# Fitting a nanobody to a cyanovirin-N homolog

How does a binder cover a surface where greasy side chains lie beside charges of both signs? Burying the former is usually favorable, while burying a charge without a partner is costly. The cyanovirin-N homolog from Tuber borchii poses this problem across a patch of loops and strands. All structures and outcomes here are computed predictions of the interface, not measurements.

Target: MSYADSSRNAVLTNGGRTLRAECRNADGNWVTSELDLDTCIGNPNGFLGWGMQNFSHSSEDIKLEEGGRKLTCRPKTVDGGFRERQGIDLNRIQNVNGRLVFQ

Starting nanobody: EVQLVESGGGLVQPGGSLRLSCAASGFTFSEAIMSWVRQAPGKGLEWVATIEQDGSKTDYVDSVKGRFTISRDNAKKSLYLQMNSLRAEDTAVYYCAANARDSGGSDYYNYYRGQGTLVTVSS

Predicted complex (target, then binder):
Amino acid sequence: MSYADSSRNAVLTNGGRTLRAECRNADGNWVTSELDLDTCIGNPNGFLGWGMQNFSHSSEDIKLEEGGRKLTCRPKTVDGGFRERQGIDLNRIQNVNGRLVFQ
Amino acid sequence: EVQLVESGGGLVQPGGSLRLSCAASGFTFSEAIMSWVRQAPGKGLEWVATIEQDGSKTDYVDSVKGRFTISRDNAKKSLYLQMNSLRAEDTAVYYCAANARDSGGSDYYNYYRGQGTLVTVSS
């Protein structure tokens, strides 16, 4: 299950660190919501991982793909090089009554 | 379906050793970058170690260098963490993690994490 099932117009802002979308709330209204992905995604040595922090500080070319369901970028390794493009399915981000949350 | 199943956790005294194992299925193991991450009580997840696909390159967080050894056996689809000279601050749930392509032919590697195994280092 993903926020994308009940949200539209997903974009990345703030250089790719923030997910913004119009989320359908319990009343059926569309509410703009943002989530700072650096609070829930990290870069453990050149790949993307949930429950970690600050992925955007060491990643380049951050994109939303697959209709907002996948975040992709080129994350930096501990050696200082950039790994080939990695992706993470945004299935840990939910729309809870019009608000984007990490769960 | 990708599955990662950790084992080998337990209670150990400071200075002791444990060997963690992770059995993997649902992806081509030899093509995956494998990692250990841990979560100490009341803390966020911390990266511990990474091993490249063929085992030729390993990296460790500074706090475990010289004490922990990551290894893999691609024929057995298994990842290991040998933990020596354990300290109280190593107490955590340890998770096996993989950067792997799913069986659906994804263009990108995805992150998967197991359910974890508890390591308690205590007198």
């Amino acid at each position: 299950m993903s926020y994308a099932d009940s949200s539209r117009n997903a974009v990345l802002t703030n250089g790719g660190r923030t997910l913004r979308a119009e989320c359908r709330n319990a009343d059926g209204n569309w509410v703009t919501s943002e989530l700072d992905l650096d609070t829930c995604i990290g870069n453990p040595n050149g790949f993307l991982g949930w429950g970690m922090q600050n992925f955007s500080h060491s990643s380049e070319d951050i994109k939303l793909e697959e209709g907002g369901r996948k975040l992709t970028c080129r994350p930096k390794t501990v050696d200082g090089g950039f790994r080939e493009r990695q992706g993470i399915d945004l299935n840990r981000i939910q729309n809870v009554n019009g608000r984007l949350v990490f769960q | 379906e990708v599955q990662l199943v950790e084992s080998g956790g337990g209670l150990v005294q400071p200075g002791g050793s444990l060997r963690l194992s992770c059995a993997a299925s649902g992806f081509t193991f030899s093509e995956a970058i494998m990692s250990w991450v841990r979560q100490a009580p009341g803390k966020g997840l911390e990266w511990v170690a990474t091993i490249e696909q063929d085992g030729s390159k390993t990296d460790y967080v500074d706090s475990v260098k010289g004490r922990f050894t990551i290894s893999r056996d691609n024929a057995k689809k298994s990842l290991y963490l040998q933990m020596n000279s354990l300290r109280a601050e190593d107490t955590a749930v340890y998770y096996c993690a993989a950067n792997a392509r799913d069986s659906g032919g994804s263009d990108y590697y995805n992150y998967y994490r197991g359910q974890g195994t508890l390591v308690t280092v205590s007198s």

Numbering runs sequentially along each chain rather than following an antibody scheme. Each variant is built on the current lead, initially the starting nanobody, and compared with it.

## Y111F

Binder Y111, in CDR3, rests against target F47, L48, G49 and I88. What happens without its hydroxyl?

Prediction: Binding is essentially unchanged, and the starting design stays. F111 keeps those neighbors and forms a backbone hydrogen bond with target G87, suggesting that the ring suffices for packing.

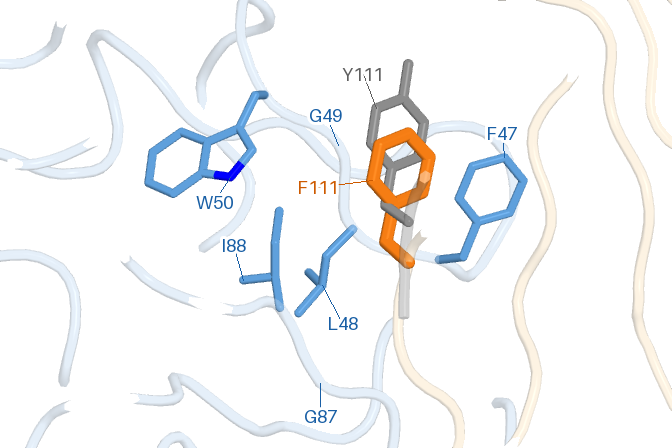
Y111F beside target F47, L48, G49 and I88, with the old side chain gray, the new one orange and target residues blue. Only one of the repeated predictions is pictured each time, with dashes for its possible hydrogen bonds; a bond that most other predictions lack is treated as absent in the text.

## S106G and N110T

In CDR3, S106 hydrogen-bonds to target K70, while N110 only grazes target K70, G87, I88 and D89. How do glycine and threonine compare?

Prediction: The variant is expected to bind about as tightly and is set aside. G106 has no stable contact, but binder T110 hydrogen-bonds to K70 and binder D102 forms a salt bridge with it, perhaps compensating.

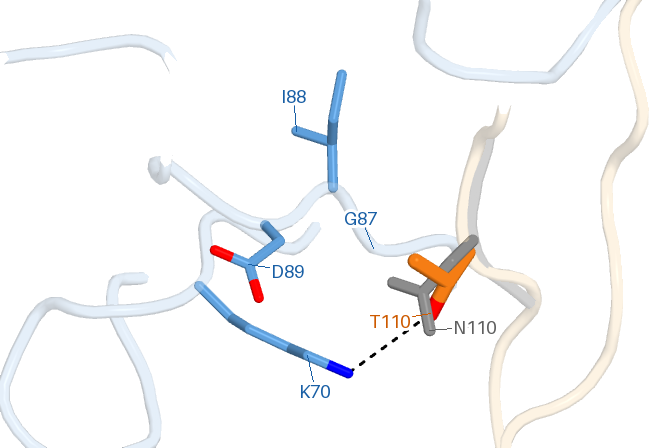
N110T with target K70, G87, I88 and D89.

## D59T

CDR2 residue D59 hydrogen-bonds to target N45, touches V78 and lies near the target's similarly charged D79. What does neutral threonine do here?

Prediction: Modelled binding holds level, so aspartate stays. T59 keeps the hydrogen bond but loses V78, and the lost packing may offset any relief from repulsion.

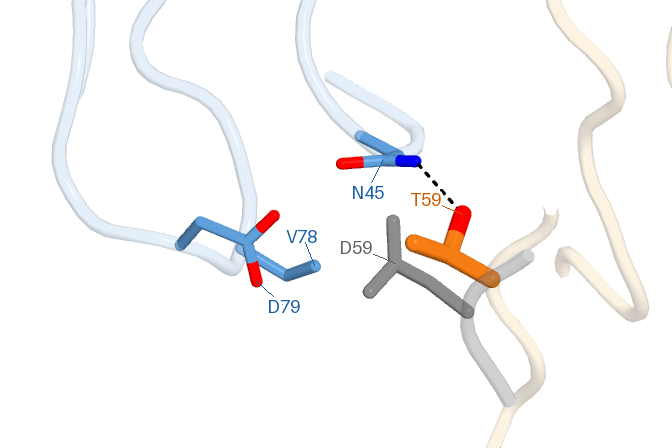
D59T with target N45, V78 and D79.

## Y109N and Y111F

In CDR3, Y109 lies against target E84 and Q86 and bonds backbone to backbone with G87. Binder Y111 covers target F47, L48, G49 and I88. What if both tyrosines change?

Prediction: This variant is predicted to bind more tightly and becomes the current lead. N109 hydrogen-bonds to target Q86, and F111 now meets target G49, W50 and I88. Since Y111F alone makes little difference, the gain probably involves Y109N, possibly only in combination.

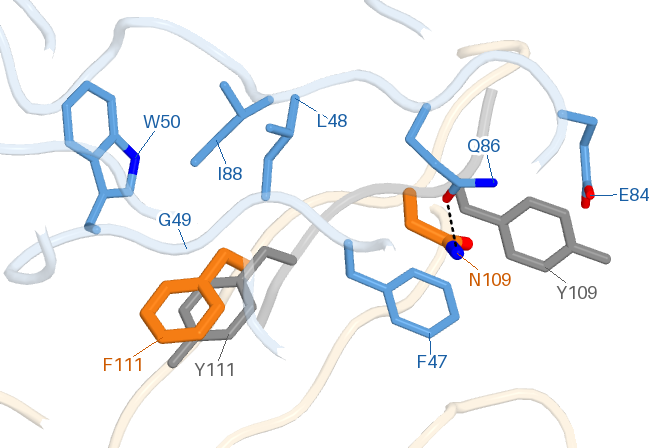
Y109N and Y111F with target G49, W50, E84, Q86 and I88.

## N99H and S106G

CDR3 residue N99 touches target F47 and hydrogen-bonds to the backbone of L48, while binder S106 bonds to target K70. What follows from histidine and glycine at these positions?

Prediction: The pair is predicted to bind far more tightly, and both mutations carry forward. H99 lies against target P44 and F47, while G106 lets go of K70. Target E84 gains a salt bridge from binder R101 and a hydrogen bond from binder N109. Histidine's ring plausibly suits proline and phenylalanine, although this variant cannot separate the two mutations.

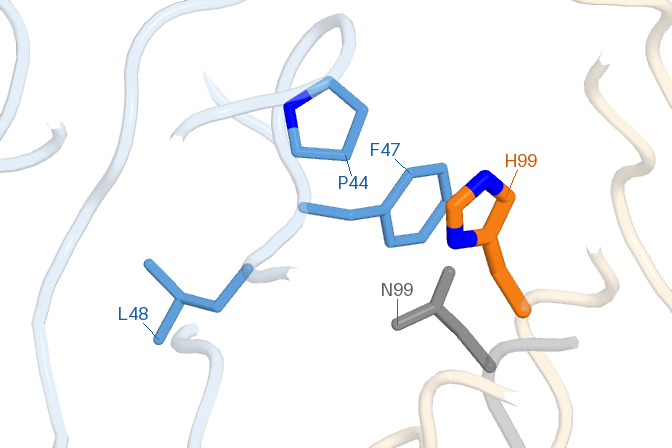
N99H with target P44, F47 and L48.

## T50Y and D59F

In CDR2, T50 just brushes target N45 and R83, and D59 contacts target N45 and V78 near D79. How do two aromatic rings fare here?

Prediction: The variant is expected to bind far more weakly and is dropped. No reliable arrangement of the complex emerges, so contacts cannot explain the loss. Crowding is one possibility.

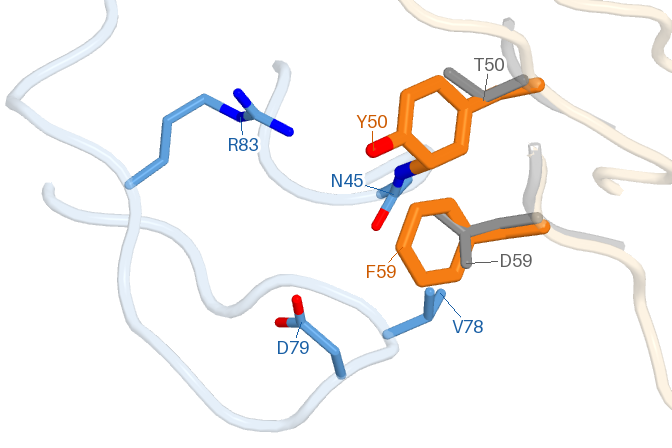
T50Y and D59F with target N45, V78, D79 and R83.

## I33V and H99N

In the current lead, I33 of CDR1 touches target F47, and binder H99 touches both F47 and P44. What happens when one shrinks to valine and the other returns to asparagine?

Prediction: Together they yield a nanobody predicted to bind more weakly, so the current lead stands. Both new residues touch F47, but N99 misses P44, and binder R101 and N109 lose their bonds to target E84. Either mutation could be responsible.

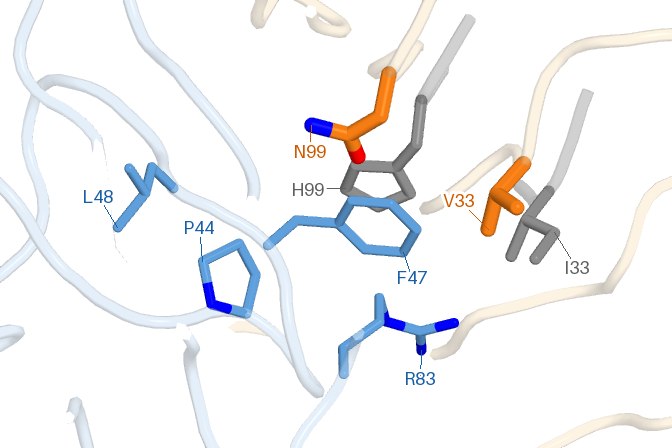
I33V and H99N with target P44, F47, L48 and R83.

## I33V

Binder I33 leans on target F47. What does trimming it to valine do with H99 retained?

Prediction: The nanobody is predicted to bind more tightly, making it the current lead. V33 still touches F47, and binder F111 regains target W50. The smaller side chain may let the interface settle, though its own contacts do not explain the gain. The comparison also points to H99N as the liability in the preceding variant.

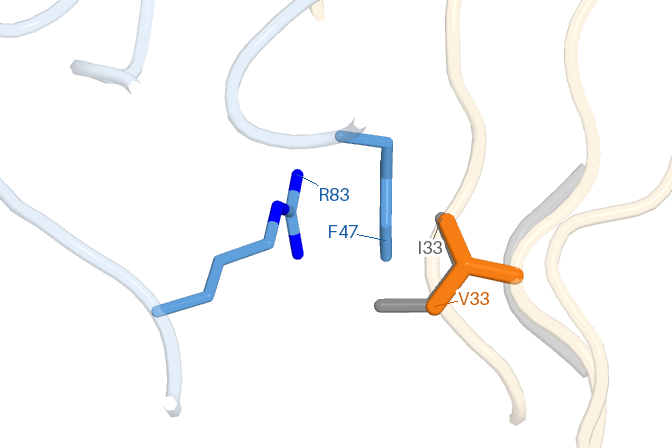
I33V with target F47 and R83.

## N109Y

Binder N109 hydrogen-bonds to target E84 and Q86. What if the original tyrosine returns?

Prediction: Computed binding scarcely moves, and N109 stays. Y109 exchanges those bonds for contact with target F47, while binder Y108 loses its hydrogen bond to target E65. Packing may balance the lost bonds, so asparagine appears dispensable in this setting.

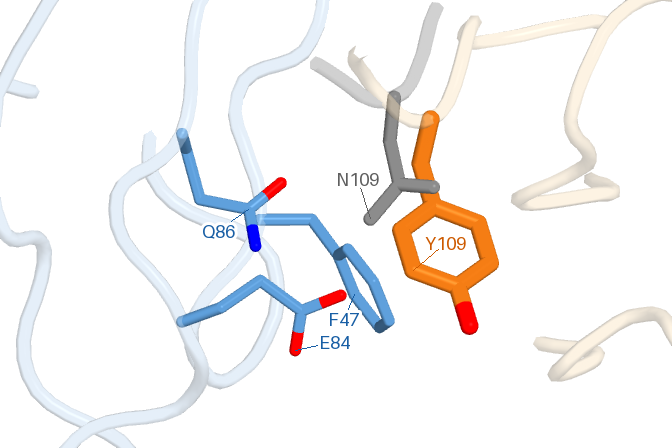
N109Y with target F47, E84 and Q86.

## G106S and N109Y

Binder G106 has no lasting target partner, whereas N109 bonds to target E84 and Q86. What comes of reverting both?

Prediction: The variant should bind about as well as the current lead, which is retained. S106 only skims target K70, and Y109 rests on target F47 and E84. Position 106 seems to matter little, which favors N99H as the source of the earlier large gain.

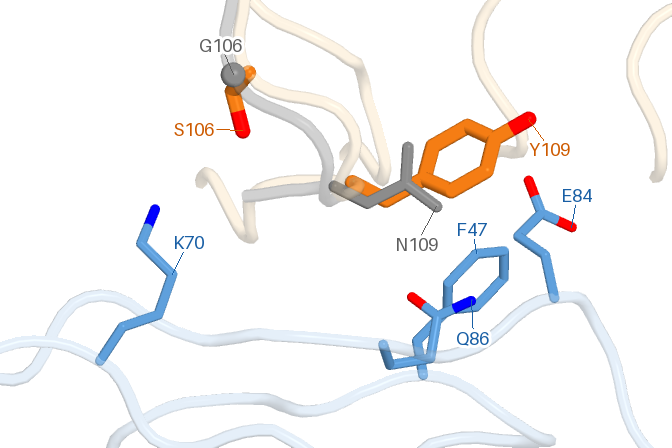
G106S and N109Y with target F47, K70, E84 and Q86.

## H99Q and N109Y

Binder H99 sits against target P44 and F47, and binder N109 bonds to target E84 and Q86. How do glutamine and tyrosine perform instead?

Prediction: No clear change in binding is expected, and neither mutation is kept. Both residues touch F47, and Q99 hydrogen-bonds to the target's L48 backbone. Contact with P44 therefore looks optional. Glutamine and histidine may both benefit from reaching farther than asparagine, though the contacts leave this unsettled.

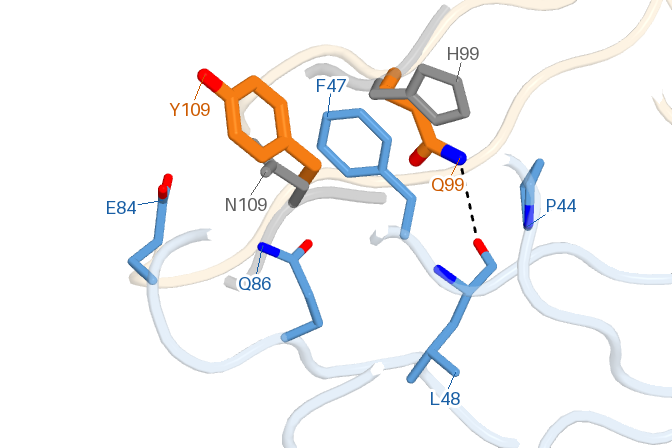
H99Q and N109Y with target P44, F47, L48, E84 and Q86.

## E52W and Y108W

E52 in CDR2 forms a salt bridge with target R83. Y108 in CDR3 hydrogen-bonds to target E65 and spreads across K70, T72, R85, Q86 and G87. What does tryptophan bring to each site?

Prediction: This nanobody is predicted to bind far more weakly and is discarded. W52 touches target F47 but gives up the salt bridge, and W108 loses E65 and K70. The bridge from binder K57 to target D79 also disappears. Added bulk probably cannot replace matched polar partners, but neither mutation can be singled out.

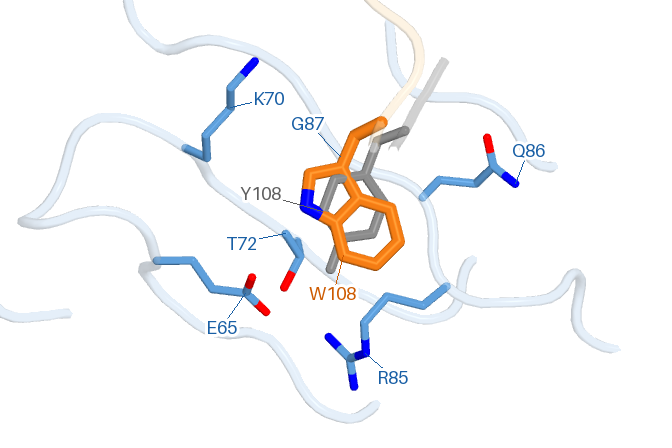
Y108W with target E65, K70, T72, R85, Q86 and G87.

## Y108N

Binder Y108 spans the target strands bearing T72 and Q86 and hydrogen-bonds to E65. What happens with a small amide in its place?

Prediction: With asparagine, the design is predicted to bind more weakly, so tyrosine remains. N108 bonds to the backbone of target R85 and touches Q86 and G87, but loses E65, K70 and T72. Tyrosine likely offers a useful combination of a broad ring and a hydroxyl at its tip.

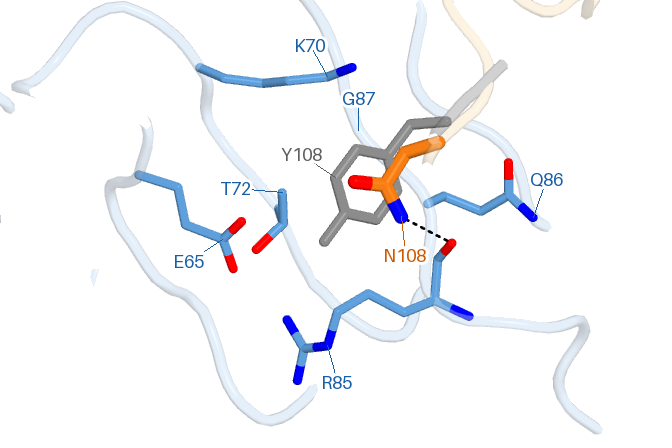
Y108N with target E65, K70, T72, R85, Q86 and G87.

## T50Y

In the current lead, T50 of CDR2 nestles against target N45. What does tyrosine do here when binder D59 is left alone?

Prediction: T50Y alone is predicted to bind far more weakly and is not kept. The complex cannot be modelled with confidence, leaving no contacts to interpret. A lack of room for the ring would fit both variants containing it.

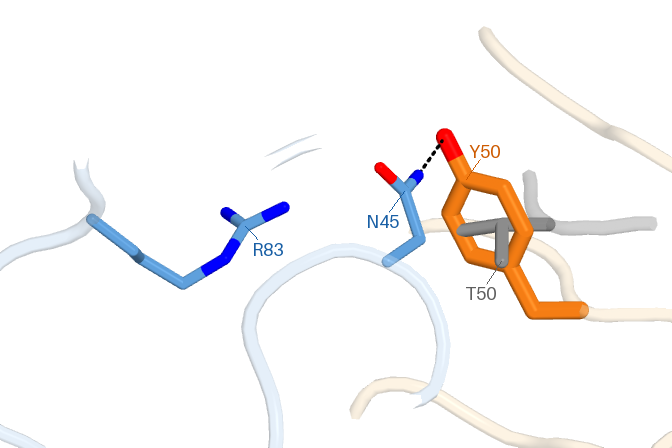
T50Y with target N45 and R83.

## I33V, N99H, S106G, Y109N and Y111F together

The best design overall carries these five mutations. It has a confidently modelled interface and is predicted to bind far more tightly than the starting nanobody.

Final nanobody: EVQLVESGGGLVQPGGSLRLSCAASGFTFSEAVMSWVRQAPGKGLEWVATIEQDGSKTDYVDSVKGRFTISRDNAKKSLYLQMNSLRAEDTAVYYCAAHARDSGGGDYNNFYRGQGTLVTVSS

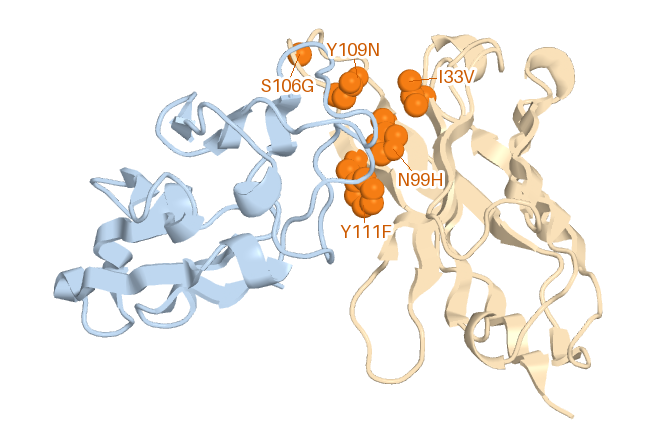
The final complex, with the target pale blue, the binder pale orange and side chains that differ from the start as orange spheres.

What does this target want from a binder? Around target F47, the predictions favor a compact valine at binder position 33 and histidine at 99, with glutamine comparable alongside Y109. Binder F111 covers target L48, G49 and W50. Framework L45 and W47 add packing on the target's loops, although neither is varied here.

On the polar side, the predictions favor tyrosine at binder position 108, reaching target E65. The favored design also pairs binder E52, K57 and R101 with target R83, D79 and E84, respectively. Binder position 106 accepts glycine or serine, 109 asparagine or tyrosine, and 59 aspartate or threonine.

The predictions argue against tyrosine in place of the small T50, asparagine at 99 or 108, and tryptophans at 52 and 108 together. They favor side chains sized to their space, with charged partners kept paired.